# Mutations in a minibinder against a CDGP domain-containing protein

A tyrosine on one strand of the target, a CDGP domain-containing protein, meets the starting 77-residue minibinder in two ways: its backbone pairs with a binder strand, while several nonpolar binder residues gather against it.

Target sequence: MMRIGKWALPLMVPLAAIALATPANAAPGDPSDMGLPEIFHCQRDAILGLNPSIRQLCDSPVEVSGSGNIAWVRYRTFTHIGGNRTKCQGRIDDYGRYHADGCELSTSYSDPTTVTQRERYIVWADAIPDGEPGHIE

Starting binder sequence: MKIKGKAYLEKKGYVPVEIEFDEKGNPVEVTFDNPTPEELKKEDYIYIVFTDDDGKEYFLVIENKDGKWDATLYEIV

All structures here are predictions, and each change in binding is computed from them rather than measured. Every round mutates the running best, initially the starting binder.

## Round 1: Lys6 to Leu, Leu73 to Glu

Mutating binder Lys6 to Leu and Leu73 to Glu is predicted to impair binding severely. Beforehand, Lys6 grazes target Ala24 and Leu73 pairs backbones with target Thr86; afterwards, the binder cannot be placed reliably. A charge on the pairing strand may be costly, but neither mutation is tested alone.

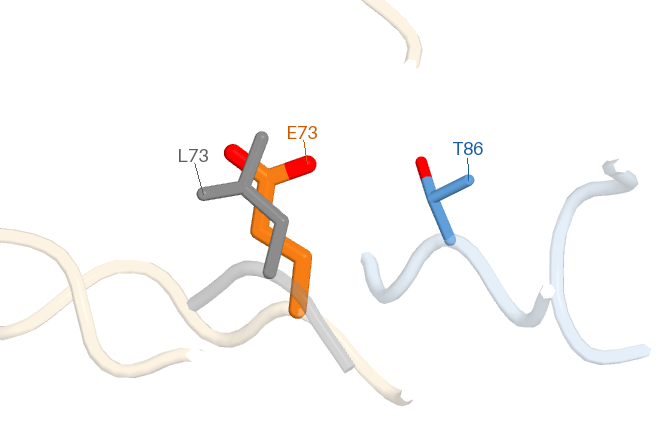
Binder Leu73 to Glu beside target Thr86, with the old side chain gray, the new one orange and the target blue. Here and below, any dashes link polar atoms that lie close in one sampled model; the text goes by what most predictions agree on, which may be fewer bonds.

## Round 2: Pro37 to Ala

Pro37 to Ala is predicted to be neutral and is not kept. Proline, in the binder's helix, rests against target Asp94, Tyr95 and Gly96. Alanine reaches only Asp94, suggesting that the other contacts contribute little.

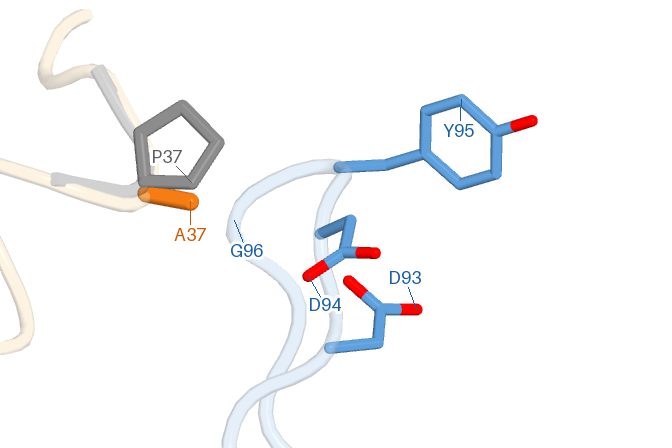
Pro37 to Ala near target Asp94, Tyr95 and Gly96, with the old binder overlaid on the new pose.

## Round 3: Val28 to Ser, Glu29 to Ser

With Val28 to Ser and Glu29 to Ser, predicted binding is essentially unchanged, and the running best stands. Ser28 preserves the backbone hydrogen bond to target Ala100, which needs no particular side chain. Ser29 still touches target Arg97 but loses glutamate's salt bridge to it and the contact with His99.

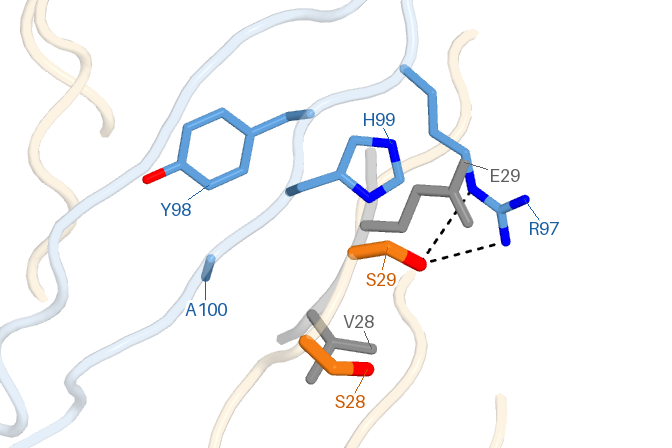
Val28 to Ser and Glu29 to Ser opposite target Arg97 through Ala100.

## Round 4: Leu40 to Tyr, Glu75 to Asp

Computed binding drops sharply with Leu40 to Tyr and Glu75 to Asp. Leu40 nestles against target Ile92 and Gly96, whereas Glu75 has no stable partner. The discarded variant has no dependable pose, possibly because tyrosine overfills the space beside the binder's helix.

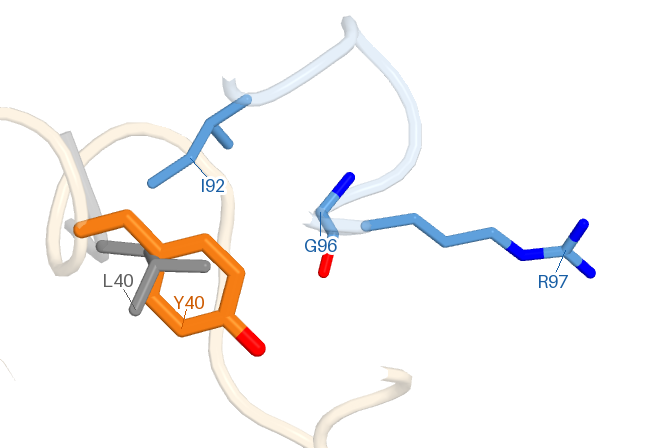
Leu40 to Tyr, overlaid on the earlier pose, near target Ile92, Gly96 and Arg97.

## Round 5: Pro27 to Ser, Ile62 to Arg

Pro27 to Ser with Ile62 to Arg is predicted to be strongly deleterious and is set aside. The original residues lie against target Cys88 and Tyr98, respectively, and no convincing complex emerges without them. A loosened loop or a buried charge beside Tyr98 could be responsible.

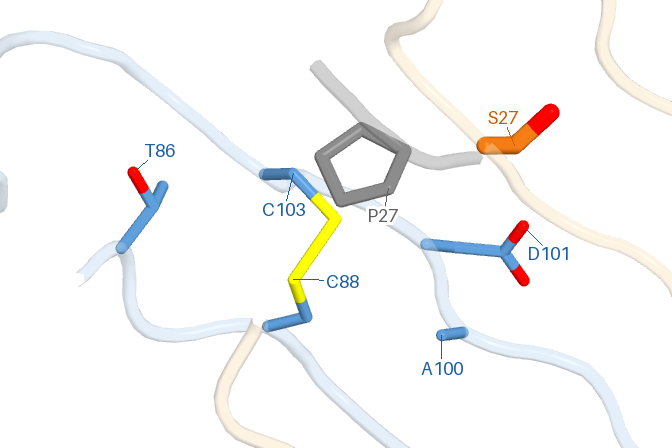
Pro27 to Ser near target Cys88, Ala100 and Cys103.

## Round 6: Asn26 to Asp, Ala71 to Val

Asn26 to Asp and Ala71 to Val greatly reduce predicted binding, so the start remains the running best. Asn26 touches target Cys103, while Ala71 pairs with the target's Cys88 backbone and abuts Tyr98. The variant's placement is uncertain; branched valine may crowd Tyr98, although the new charge could also matter.

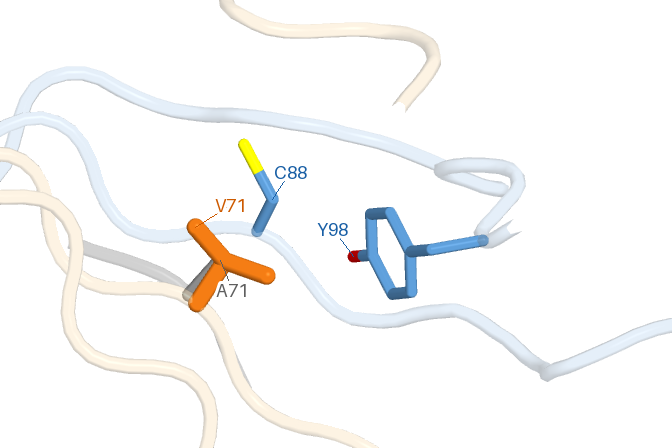
Ala71 to Val beside target Cys88 and Tyr98.

## Round 7: Tyr14 to Glu

Tyr14 to Glu is predicted to boost binding and enters the running best. Neither residue, on the binder's second strand, touches the target consistently, so the contacts do not explain the gain.

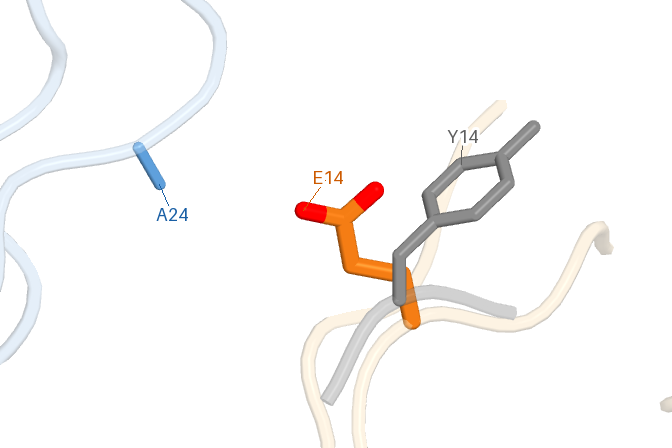
Tyr14 to Glu, shown with target Ala24.

## Round 8: Tyr8 to Ala, Asp44 to Phe

Tyr8 to Ala with Asp44 to Phe is predicted to diminish binding and is dropped. Tyr8 lies against target Ala24 and Leu48, whereas alanine only brushes Asn25. Binder Phe59 also loses Leu48. Binder position 44 has no lasting contact either way, making the missing ring the likelier cause.

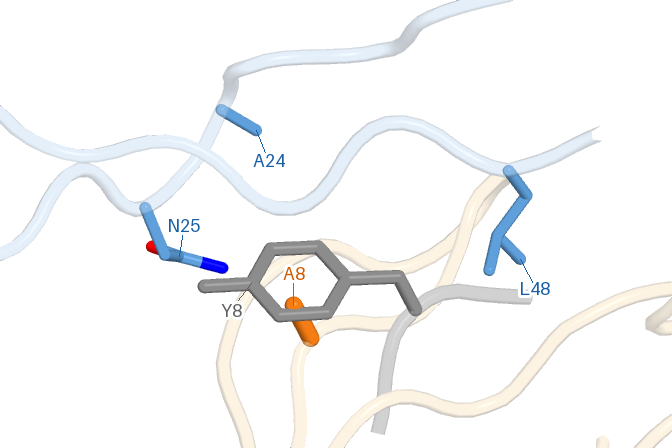
Tyr8 to Ala near target Ala24, Asn25 and Leu48.

## Round 9: Pro35 to Leu, Val49 to Pro

Computed binding goes up with Pro35 to Leu and Val49 to Pro, and both carry forward. Position 35 stays off the interface, while position 49 trades target Asn25 for a glancing contact with Ala27. The binder shifts, bringing its Tyr8 onto target Ala26, Ala27 and Pro28. This repositioning may underlie the gain.

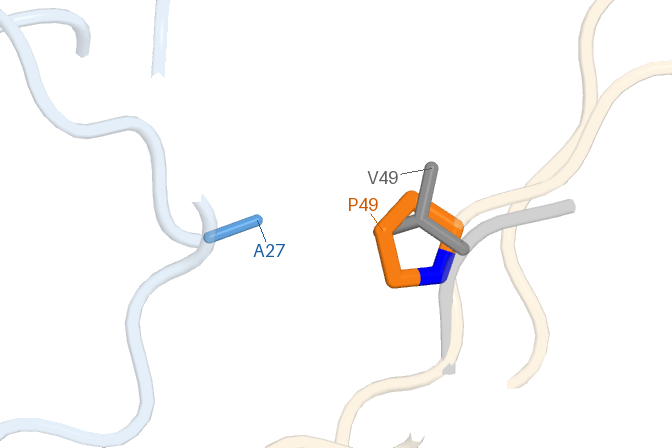
Val49 to Pro near target Ala27, with the old binder overlaid on the new pose.

## Round 10: Glu75 to Leu

Glu75 to Leu is predicted to be deleterious, so glutamate stays. In the running best it now pairs backbones with target Asn84. Leucine merely skims target Gly82, Asn84 and Thr113, and binder Val77 loses a hydrogen bond to Thr113, suggesting that the strand's end loosens.

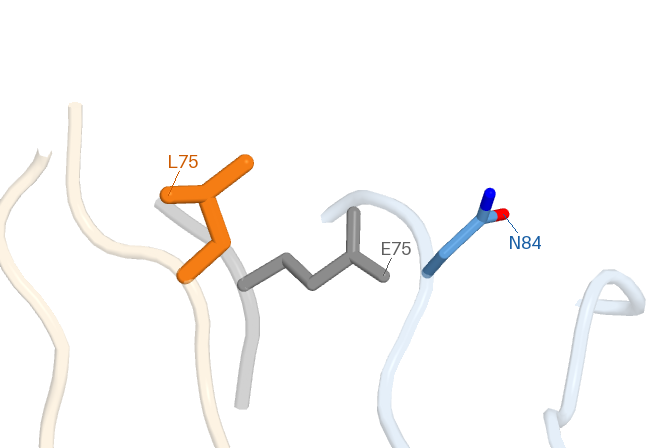
Glu75 to Leu beside target Asn84.

## Round 11: Tyr47 to Lys, Pro49 to Leu

Tyr47 to Lys and Pro49 to Leu improve predicted binding, giving a new running best. Tyr47 touches target Ala27, Asp45 and Ala46; lysine keeps Ala46 and hydrogen-bonds to the backbone of Ile47, Gly49 and Asn51. Leu49 leaves target Ala27 for Asp45, Ala46 and Ile54, and in the shifted pose binder Tyr8 hydrogen-bonds to Asp45. Leucine's nonpolar reach and lysine's donor group may both help.

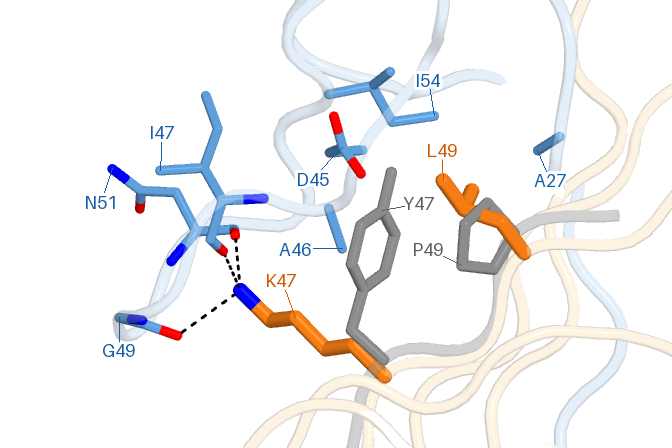
Tyr47 to Lys and Pro49 to Leu near target Asp45, Ala46, Gly49 and Ile54, with the old binder overlaid on the new pose.

## Round 12: Tyr45 to Thr, Leu49 to Pro

Predicted binding is much reduced by Tyr45 to Thr with Leu49 to Pro, and neither is retained. Position 45 swaps a hydrogen bond with target Gly49 for one with Asn25. Pro49 and binder Tyr8 both move from target Asp45 and Ala46 back toward Ala27, plausibly because proline cannot replace leucine's packing.

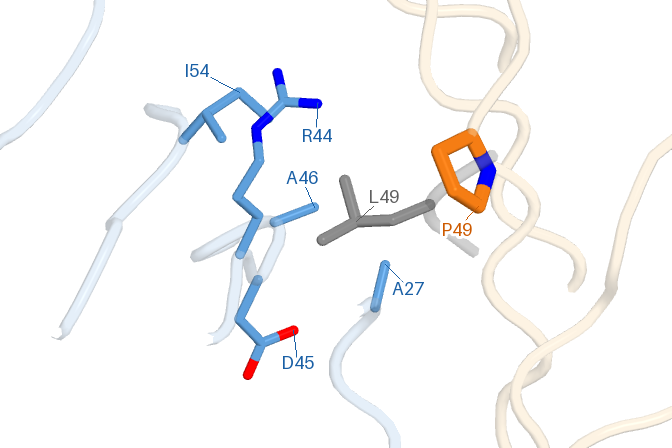
Leu49 to Pro with target Ala27, Asp45, Ala46 and Ile54.

## Round 13: Tyr45 to Thr, Lys47 to Tyr

Tyr45 to Thr with Lys47 to Tyr is predicted to be beneficial, and both are kept. Thr45 gives up target Gly49 and only grazes Leu48. Tyr47 retains lysine's bond to the Gly49 backbone and spreads across target Ala46, Ile47, Leu48 and Pro52, a nonpolar surface that likely suits a ring. Since Thr45 is tolerated here, proline probably drives the previous round's loss.

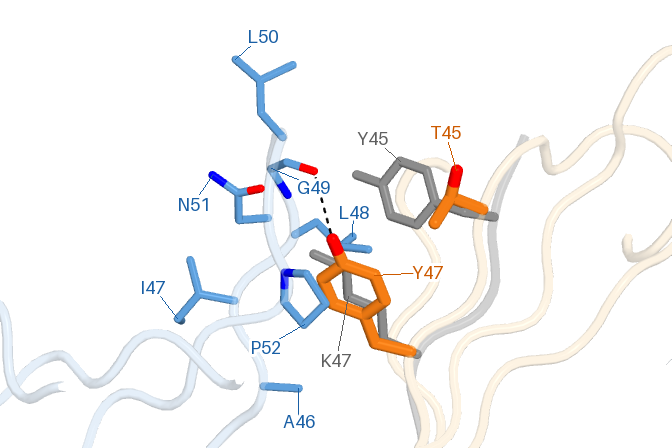
Tyr45 to Thr and Lys47 to Tyr along target Ala46 through Pro52.

## Round 14: Glu29 to Asn, Ile62 to Tyr

Computed binding goes down with Glu29 to Asn and Ile62 to Tyr, leaving the running best intact. Asn29 replaces the salt bridge to target Arg97 with a hydrogen bond to His99. Tyr62 still meets target Tyr98, but binder Trp69 loses its hydrogen bond to that residue and Ala71 its packing. Because position 29 tolerates serine, crowding by Tyr62 seems the better explanation.

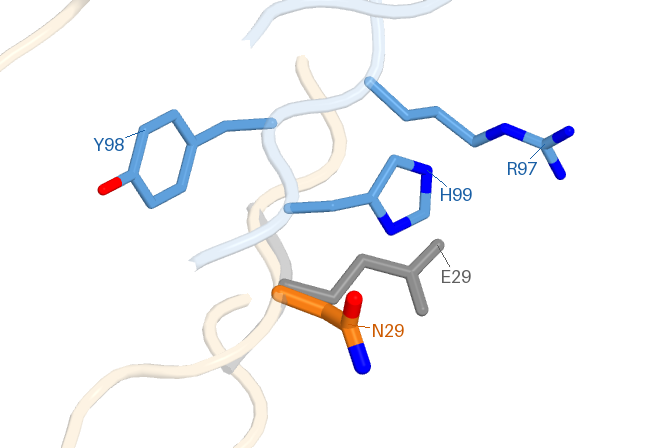
Glu29 to Asn opposite target Arg97, Tyr98 and His99.

## Round 15: Tyr74 to Trp

Tyr74 to Trp leaves predicted binding about the same and is not adopted. Both side chains contact target Pro52, Ile81, Gly82 and Arg85, so the larger ring finds no new partner.

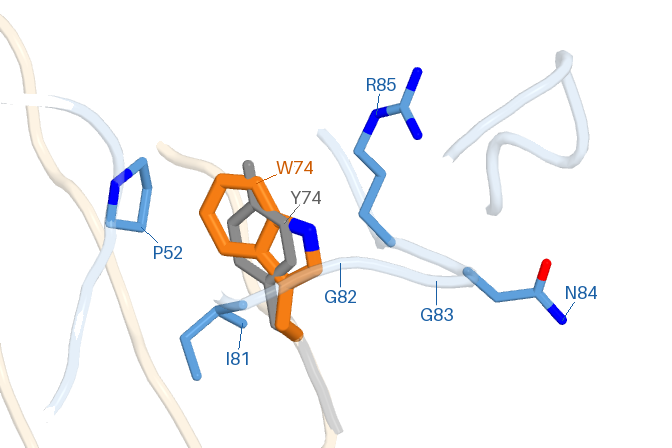
Tyr74 to Trp among target Pro52, Ile81, Gly82 and Arg85.

## Round 16: Glu29 to Gln

Glu29 to Gln is predicted to be neutral, and glutamate remains. Glutamine lies against target Arg97 and His99 without the former salt bridge, implying that this charge pair adds little.

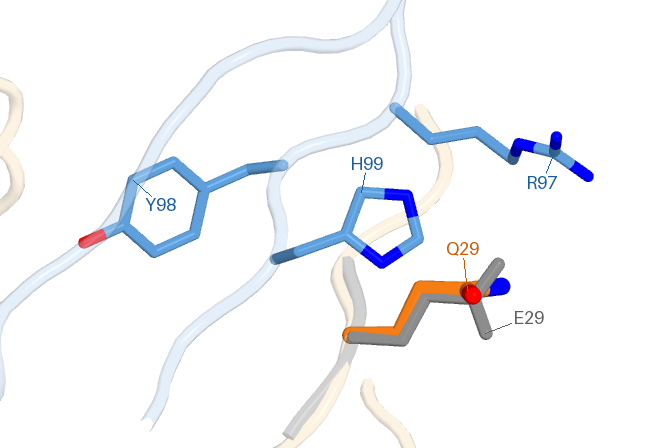
Glu29 to Gln opposite target Arg97, Tyr98 and His99.

## Round 17: Leu49 to Lys

Leu49 to Lys is predicted to impair binding greatly and is rejected. Leucine sits against target Arg44, Asp45 and Ile54, whereas lysine ends up at Ala27. As the binder shifts, its Lys6 and Tyr8 lose their bonds to Asp45. This single mutation suggests that leucine's nonpolar packing holds the neighboring polar contacts in place.

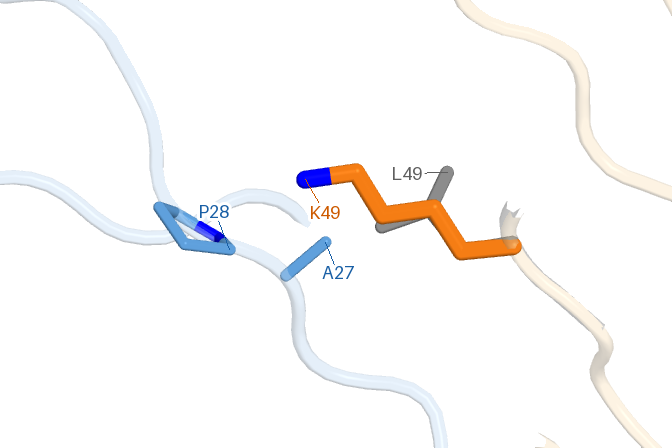
Leu49 to Lys near target Ala27 and Pro28, with the old binder overlaid on the new pose.

## The design and its interface

The overall best is the round 13 variant, whose predicted binding is greatly improved over the start and whose interface is modelled with confidence. Its net mutations are Tyr14 to Glu, Pro35 to Leu, Tyr45 to Thr and Val49 to Leu.

Final binder sequence: MKIKGKAYLEKKGEVPVEIEFDEKGNPVEVTFDNLTPEELKKEDTIYILFTDDDGKEYFLVIENKDGKWDATLYEIV

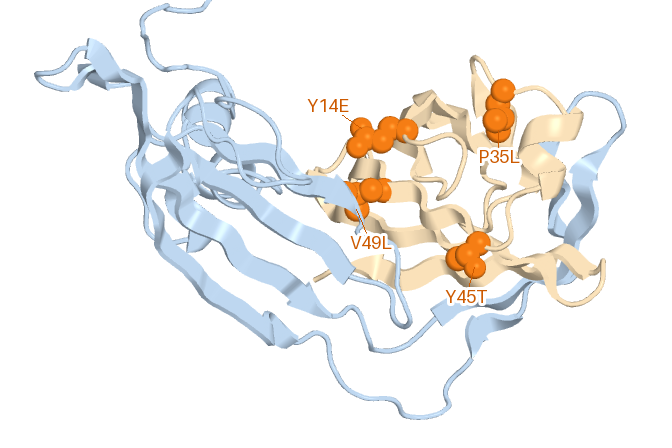
The final complex, with the target pale blue, the binder pale orange and side chains that differ from the start as orange spheres.

The predictions favor a binder that pairs backbones with two target strands: binder positions 28 and 30 with Ala100 and Tyr98, and positions 69, 71 and 73 with Gly90, Cys88 and Thr86. Around target Tyr98 and Ile92, they favor closely fitting nonpolar residues, namely Leu40, Ile62, Trp69 and a small Ala71. Along target Arg44 through Ile54, they favor leucine at binder position 49 and tyrosines at 8 and 47, which combine packing with hydrogen bonds.

Binder positions 28, 29, 37 and 74 accept some variation. Lysine at 49 and leucine at 75 are best avoided, as is proline in place of Leu49. Extra bulk at 40, 62 or 71 and charge at 62 or 73 also appear disfavored in the predictions, although that evidence comes only from paired mutations.